The target is an Lrp/AsnC family transcriptional regulator from Thermoproteus: MEVLILVSHLGWPDEVSSYISKAPGVSEVYSSQSGYIVARARVESPSDLRELLSFVRRCRGVLRVEYMVARRPDGRQRP

The starting binder is an antibody Fv, with heavy and light chains each numbered sequentially: VH: QVQLQESGPGLVKPSETLSLTCTVSGFSASRYSVHWVRQAPGKGLEWLGVIYPTRSTDYNTPFTSRLTISVDTSKNQFSLKLSSVTAADTAVYYCARDNFFALDHWGQGTLVTVSS VL: EIVLTQSPDFQSVTPKEKVTITCRASQSVRMYLHWYQQKPDQSPKLLIKHASTLQSGIPSRFSGSGSGTDFTLTINSLEAEDAATYYCQQSHSDPYTFGQGTKLEIK

Computed backbone of the complex, before any changes:
Amino acid sequence: MEVLILVSHLGWPDEVSSYISKAPGVSEVYSSQSGYIVARARVESPSDLRELLSFVRRCRGVLRVEYMVARRPDGRQRP
Amino acid sequence: QVQLQESGPGLVKPSETLSLTCTVSGFSASRYSVHWVRQAPGKGLEWLGVIYPTRSTDYNTPFTSRLTISVDTSKNQFSLKLSSVTAADTAVYYCARDNFFALDHWGQGTLVTVSS
Amino acid sequence: EIVLTQSPDFQSVTPKEKVTITCRASQSVRMYLHWYQQKPDQSPKLLIKHASTLQSGIPSRFSGSGSGTDFTLTINSLEAEDAATYYCQQSHSDPYTFGQGTKLEIK
Repeated sequence: MEVLILVSHLGWPDEVSSYISKAPGVSEVYSSQSGYIVARARVESPSDLRELLSFVRRCRGVLRVEYMVARRPDGRQRP
Repeated sequence: QVQLQESGPGLVKPSETLSLTCTVSGFSASRYSVHWVRQAPGKGLEWLGVIYPTRSTDYNTPFTSRLTISVDTSKNQFSLKLSSVTAADTAVYYCARDNFFALDHWGQGTLVTVSS
Repeated sequence: EIVLTQSPDFQSVTPKEKVTITCRASQSVRMYLHWYQQKPDQSPKLLIKHASTLQSGIPSRFSGSGSGTDFTLTINSLEAEDAATYYCQQSHSDPYTFGQGTKLEIK
């Protein structure tokens, strides 16, 4: 199961990105000028996901952690 | 069952390149960081470096010019190359899996002797 | 680089007694401190992760405590199979570093 993890932080993007990038299943980590970090991860169970989110929340300077299940969008319909 | 196993030549000549393979099973090489650690005979543990799931690497400062860590995820294999070896590089070399910042599984180690 | 200093370097202990080994970090590692056991001619084995969490499959006589700079590994009621060298290790910052080791022998 692929997830995107959205992380807000206190202005420590390099340190937070480095921390998250070391976690099991994390394949990509992106930071932006807006002060958010997005990580792409593969998890194999709901308990793996909970452990990953707990790990991210323990990072110094992390404020809020949200996630969403990532899947390929169906582009057959237009909004 | 998580397992790691180091392999490579036990004897390397000075100035040559030490080359080791770590074959893993029970987990995907693409999901977990793997670290290399060595132990000179009768001495403590020395961290060499790591490759992350993002495939980026970090090396301990004394080794940055000589060390290369890589992964072939299709073979579930990690590799270590240490160039320009001397007798000071004689050690048991371990690979170990990182699980949320703890090295939770280690290979059995392989002794590499650097000698003329 | 964070230096980890273990105490004592060596201890000879009677079976069934309580053993305490300490690890002091040169600067805070928060809870990113781990304990390993290494028997002769074997690889290290993780005992305690994140200061106090017992690794799966490790006997409950092992426990860890501490945070920041001062950490303790405790063996409640030592057994003969616990004769080994014990290492603390930090993963708070790169490079990962290990303590110098504590050799534990049975009287």

Every structure and binding outcome here comes from computational prediction, not measurement.

## Heavy Ser33→Asp

Heavy Ser33, in CDR-H1, only grazes target Lys22. Can a design with aspartate here out-bind the starting sequence? No, it is predicted to fall far short.

No reliable bound arrangement emerges, so there are no new contacts to inspect. An acid near a lysine looks attractive, but stripping water from a carboxylate may cost more than the pairing repays.

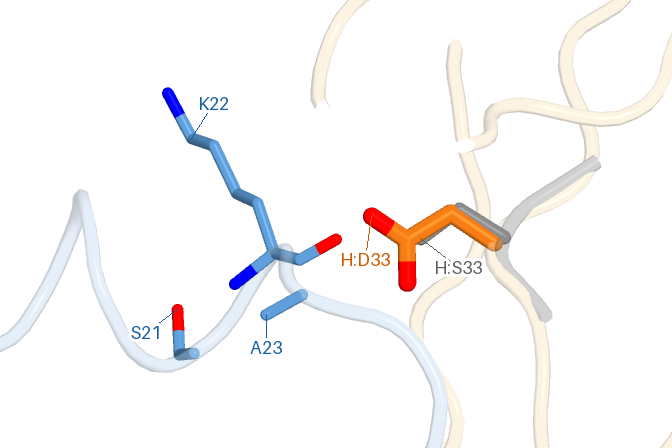
Heavy Ser33→Asp, overlaid on the earlier pose, with the old side chain gray, the new one orange, and target Ser21, Lys22 and Ala23 blue. In every panel, a dashed line is a polar contact in that particular model; the text counts only contacts that most of the models share.

## Heavy Tyr52→Trp

Heavy Tyr52, in CDR-H2, rests against target Lys22. Is tryptophan an upgrade for binding? Yes, it is a predicted upgrade, and this design becomes the parent sequence for further mutations.

Trp52 still meets Lys22, and its broader ring may cover the lysine's hydrocarbon stem better. Heavy Arg31 also gains a salt bridge to target Asp48, which could contribute.

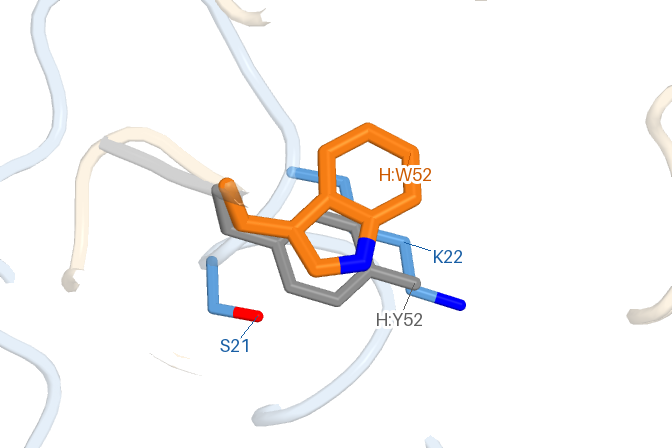
Heavy Tyr52→Trp beside target Ser21 and Lys22.

## Heavy Phe101→Trp

Heavy Phe101, in CDR-H3, touches target Tyr19, Lys22 and Phe55. How does a design with tryptophan compare in affinity? It is predicted to match the parent sequence closely, so Phe101 stays.

Tryptophan keeps those partners and adds a hydrogen bond to the Lys22 backbone. That bond may merely replace one made with water.

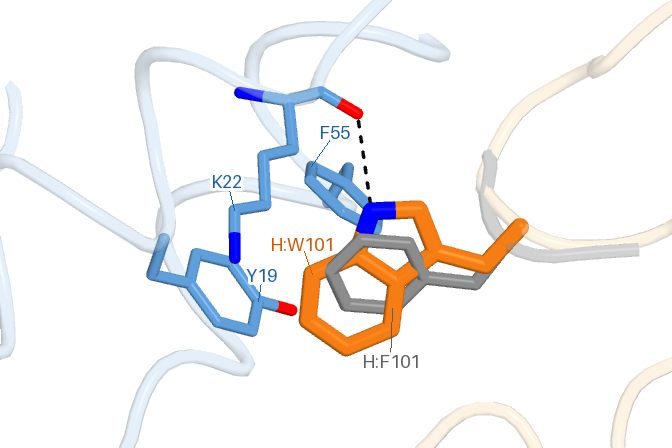
Heavy Phe101→Trp with target Tyr19, Lys22 and Phe55.

## Heavy Arg31→Glu

Heavy Arg31, in CDR-H1, forms salt bridges with target Glu44 and Asp48 and hydrogen bonds with the target backbone at Gly25 and Arg42. Would glutamate hurt the binder's grip? Yes, predicted binding is far weaker, and the mutation is dropped.

The design cannot be placed on the target with confidence. The likely cause is repulsion, since an acid would now face two acids.

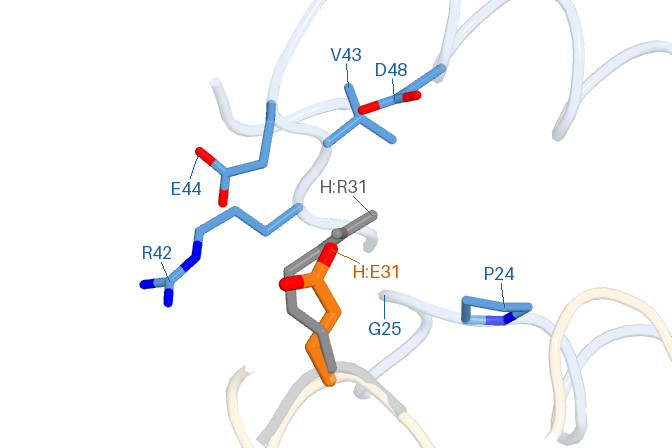
Heavy Arg31→Glu near target Gly25, Arg42, Glu44 and Asp48.

## Heavy Ser33→Gly and light Met31→Asp

Heavy Ser33 has no steady target contact in the parent sequence, while light Met31, in CDR-L1, leans on target Arg58. Do glycine and aspartate, respectively, make this a weaker binder? No, they are predicted to make a stronger one, and both are carried forward.

Light Asp31 forms a salt bridge with Arg58, while heavy Gly33 finds no lasting partner. Heavy Arg31 loses its packing against target Gly25 and its bridge to Asp48, and heavy Thr54 leaves target Ser27. The new charge pair is a plausible benefit, but neither mutation is tested alone, so neither can take the credit.

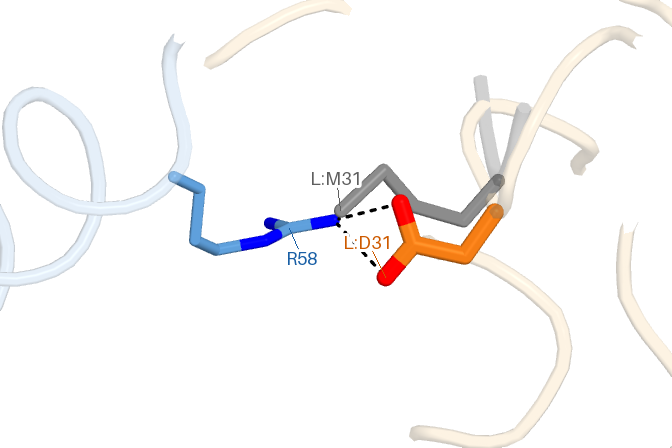
Light Met31→Asp beside target Arg58.

## Heavy Phe100→Ile

Heavy Phe100, in CDR-H3, nestles among target Ala23, Pro24, Glu51, Leu52 and Phe55. What would you expect isoleucine to do to binding? The prediction is a large weakening, so Phe100 stays.

Isoleucine reaches only Glu51 and Phe55. Heavy Arg31 regains its lost contacts and heavy Thr54 meets target Val26, without making up the difference. A short, branched side chain probably cannot fill the space that the ring spans.

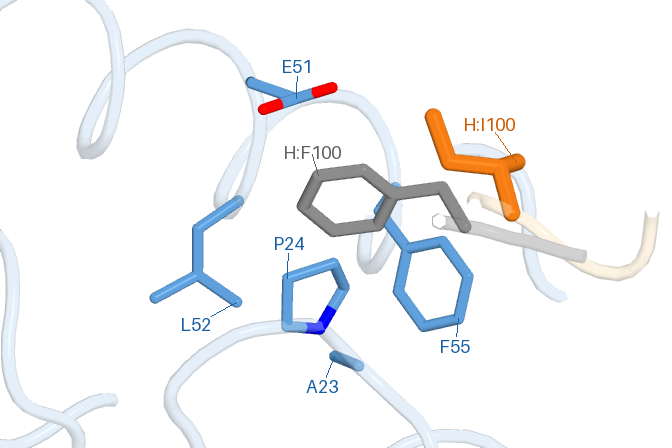
Heavy Phe100→Ile among target Ala23, Pro24, Glu51, Leu52 and Phe55.

## Heavy Arg31→Tyr

Heavy Arg31 now lies against target Glu44 and hydrogen-bonds to the target backbone at Gly25 and Arg42. Can a design with tyrosine out-bind the parent sequence? No, the prediction is a tie, and arginine stays.

Tyrosine keeps the backbone-to-backbone bond with Gly25 and packs against Gly25 and Arg42. A positive charge thus seems optional, which suggests that glutamate's trouble lies in its negative charge.

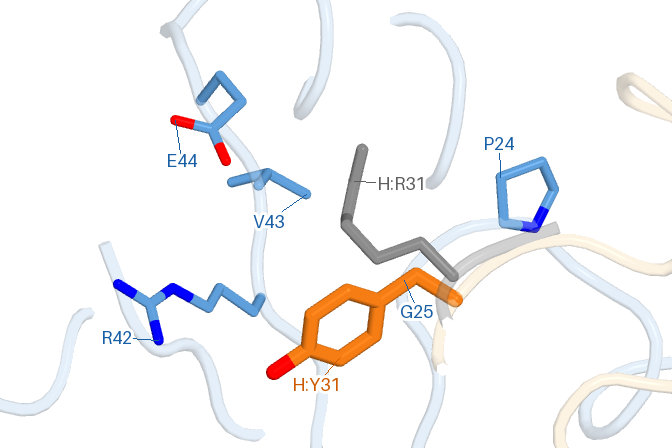
Heavy Arg31→Tyr near target Gly25, Arg42 and Glu44.

## Light Arg30→Asp

Light Arg30, in CDR-L1, hydrogen-bonds to the backbone of target Arg58. Is reversing its charge with aspartate an upgrade? No, it is a sideways move in predicted binding and is not kept.

Aspartate forms a salt bridge with target Arg60 instead, apparently trading one polar contact for another of similar worth.

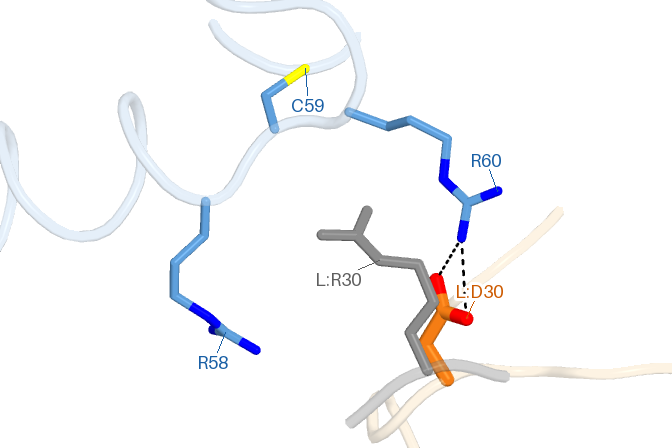
Light Arg30→Asp with target Arg58, Cys59 and Arg60.

## Light Lys49→Ile

Light Lys49, a framework residue, just brushes target Glu51. How does a design with isoleucine compare in affinity? It is predicted to fall short of the parent sequence, so lysine stays.

Isoleucine makes no steady target contact, although light Asp94 gains a salt bridge to target Lys22. These contacts do not readily explain the loss. Lysine may attract Glu51 at a distance or support the neighboring loops.

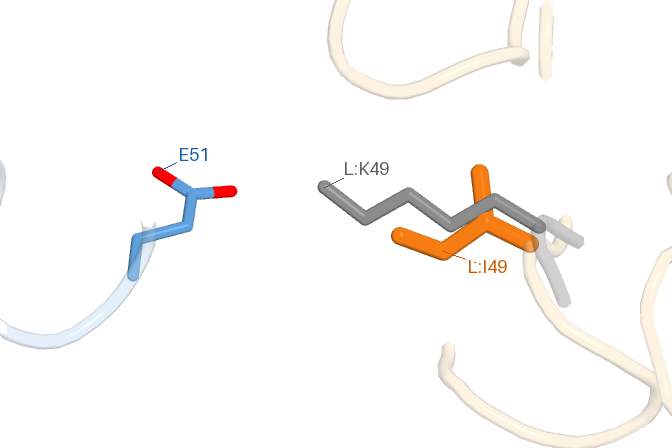
Light Lys49→Ile near target Glu51.

## Light Arg30→Met

Return to light Arg30 and its bond to the backbone of target Arg58. Would methionine hurt the grip? No, binding is expected to hold steady, and the parent sequence stands.

Methionine has no lasting contact with the target. Together with the aspartate result, this suggests that the position contributes little.

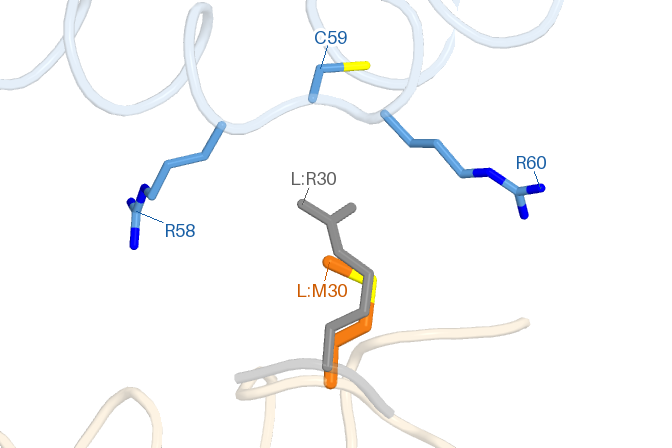
Light Arg30→Met with target Arg58, Cys59 and Arg60.

## Heavy Phe101→Leu

Heavy Phe101 still sits against target Tyr19, Lys22 and Phe55. Does leucine make this a weaker binder? No, the prediction is a stronger one, and this design becomes the parent sequence.

Leucine gives up Tyr19 but keeps Lys22 and Phe55. Meanwhile, heavy Arg31 packs against target Gly25 again, and heavy Thr54 meets target Val26 and Ser27. Being smaller than phenylalanine or tryptophan, leucine may let the other heavy loops settle closer.

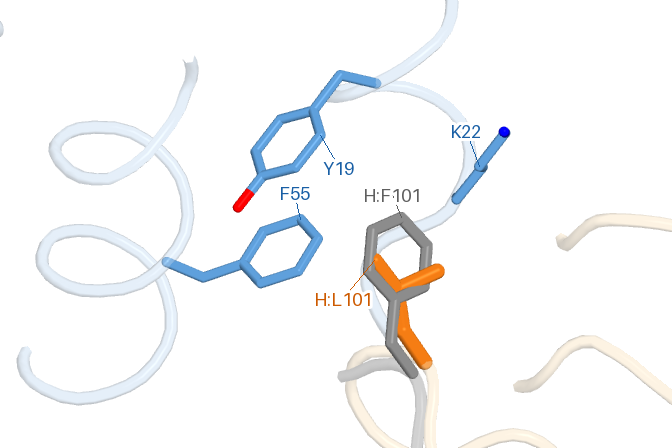
Heavy Phe101→Leu with target Tyr19, Lys22 and Phe55.

## Light Tyr96→Trp

Light Tyr96, in CDR-L3, hydrogen-bonds to target Lys22. What would you expect tryptophan to do to binding? Probably nothing, according to the prediction, and tyrosine stays.

Tryptophan has no steady target partner, and light Tyr32 stops packing against target Tyr19. The contacts do not explain why these losses carry no apparent cost.

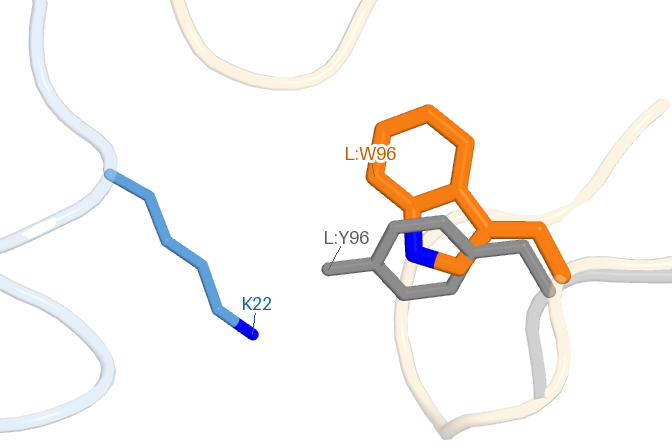
Light Tyr96→Trp near target Lys22.

## Heavy Thr54→Arg

Heavy Thr54, in CDR-H2, lies along target Ser21, Val26 and Ser27. Can a design with arginine out-bind the parent sequence? No, it ties in predicted binding and is set aside.

Arginine hydrogen-bonds to target Ser21 and the Ser27 backbone, and packs against Ser21 and Val29. Light Lys49 also gains a salt bridge to target Glu51, and light His50 meets target Arg58. The cost of immobilizing a long, charged side chain may cancel these gains.

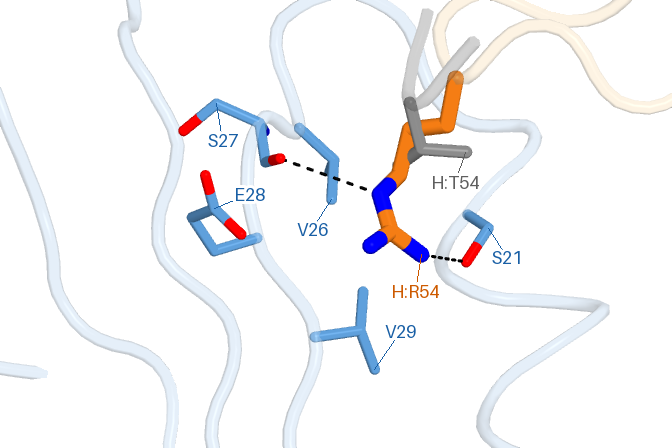
Heavy Thr54→Arg beside target Ser21, Val26, Ser27 and Val29.

## Light His50→Tyr

In the parent sequence, light His50 of CDR-L2 only skims target Arg58. Is tyrosine an upgrade? No, it is a sideways move in computed affinity, so histidine stays.

The larger ring does rest on Arg58, but contact with such a flexible side chain may be worth little.

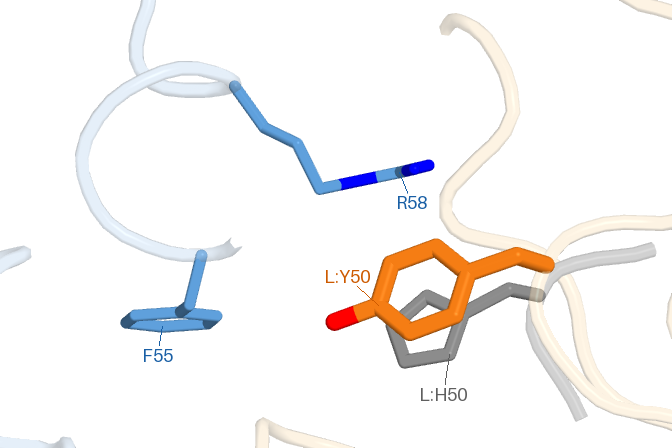
Light His50→Tyr near target Phe55 and Arg58.

## Heavy Phe100→Tyr

Heavy Phe100 still contacts target Ala23, Pro24, Glu51, Leu52 and Phe55. How does a design with tyrosine compare in affinity? It is predicted to match the parent sequence closely, and phenylalanine is retained.

Tyrosine keeps all those partners and adds a hydrogen bond to the Leu52 backbone. Given the isoleucine result, the ring seems to be what matters, with the hydroxyl merely tolerated.

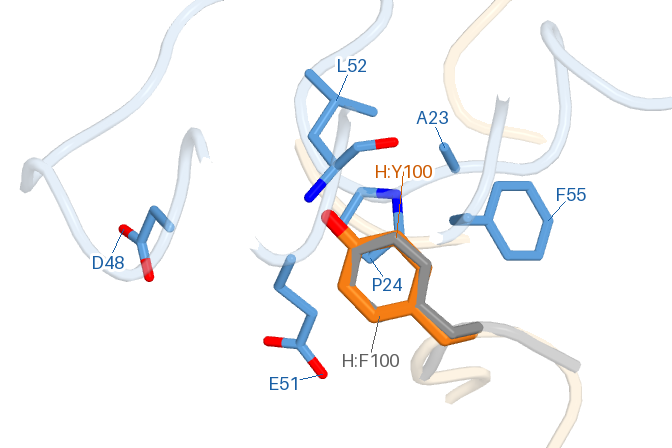
Heavy Phe100→Tyr among target Ala23, Pro24, Glu51, Leu52 and Phe55.

## What the predictions favor

The best design carries heavy Ser33→Gly, Tyr52→Trp and Phe101→Leu with light Met31→Asp. Its interface is modelled confidently, and it is predicted to bind far better than the start: VH: QVQLQESGPGLVKPSETLSLTCTVSGFSASRYGVHWVRQAPGKGLEWLGVIWPTRSTDYNTPFTSRLTISVDTSKNQFSLKLSSVTAADTAVYYCARDNFLALDHWGQGTLVTVSS VL: EIVLTQSPDFQSVTPKEKVTITCRASQSVRDYLHWYQQKPDQSPKLLIKHASTLQSGIPSRFSGSGSGTDFTLTINSLEAEDAATYYCQQSHSDPYTFGQGTKLEIK

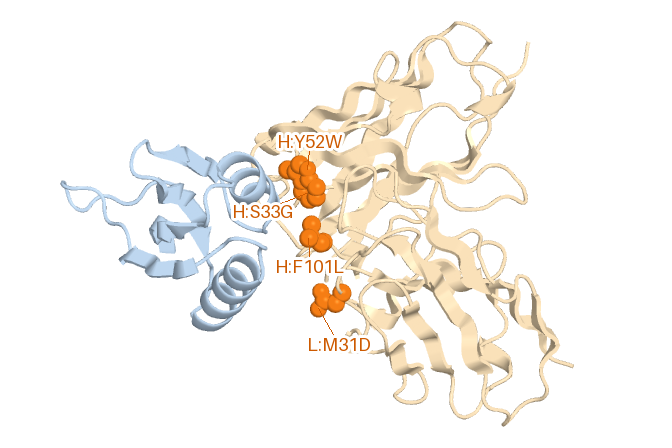
The whole final complex, with the target pale blue, the binder pale orange, and side chains that differ from the start as orange spheres.

The predictions favor a well-fitted heavy chain around target Lys22 to Pro24 and the helix bearing Glu51, Leu52 and Phe55. That means phenylalanine or tyrosine at heavy 100, leucine over an aromatic ring at heavy 101, and tryptophan at heavy 52. Heavy 31 bonds to the target backbone with either arginine or tyrosine. Heavy Gly33 and light Asp31 are favored as a pair, although the salt bridge to target Arg58 is not a steady feature of the final model.

The predictions argue against acids at heavy 31 and 33, and against isoleucine at heavy 100 or light 49. Light 30, 50 and 96 and heavy 54 tolerate the replacements tried. On this target, side-chain fit and compatible charge appear to matter more than added hydrogen bonds.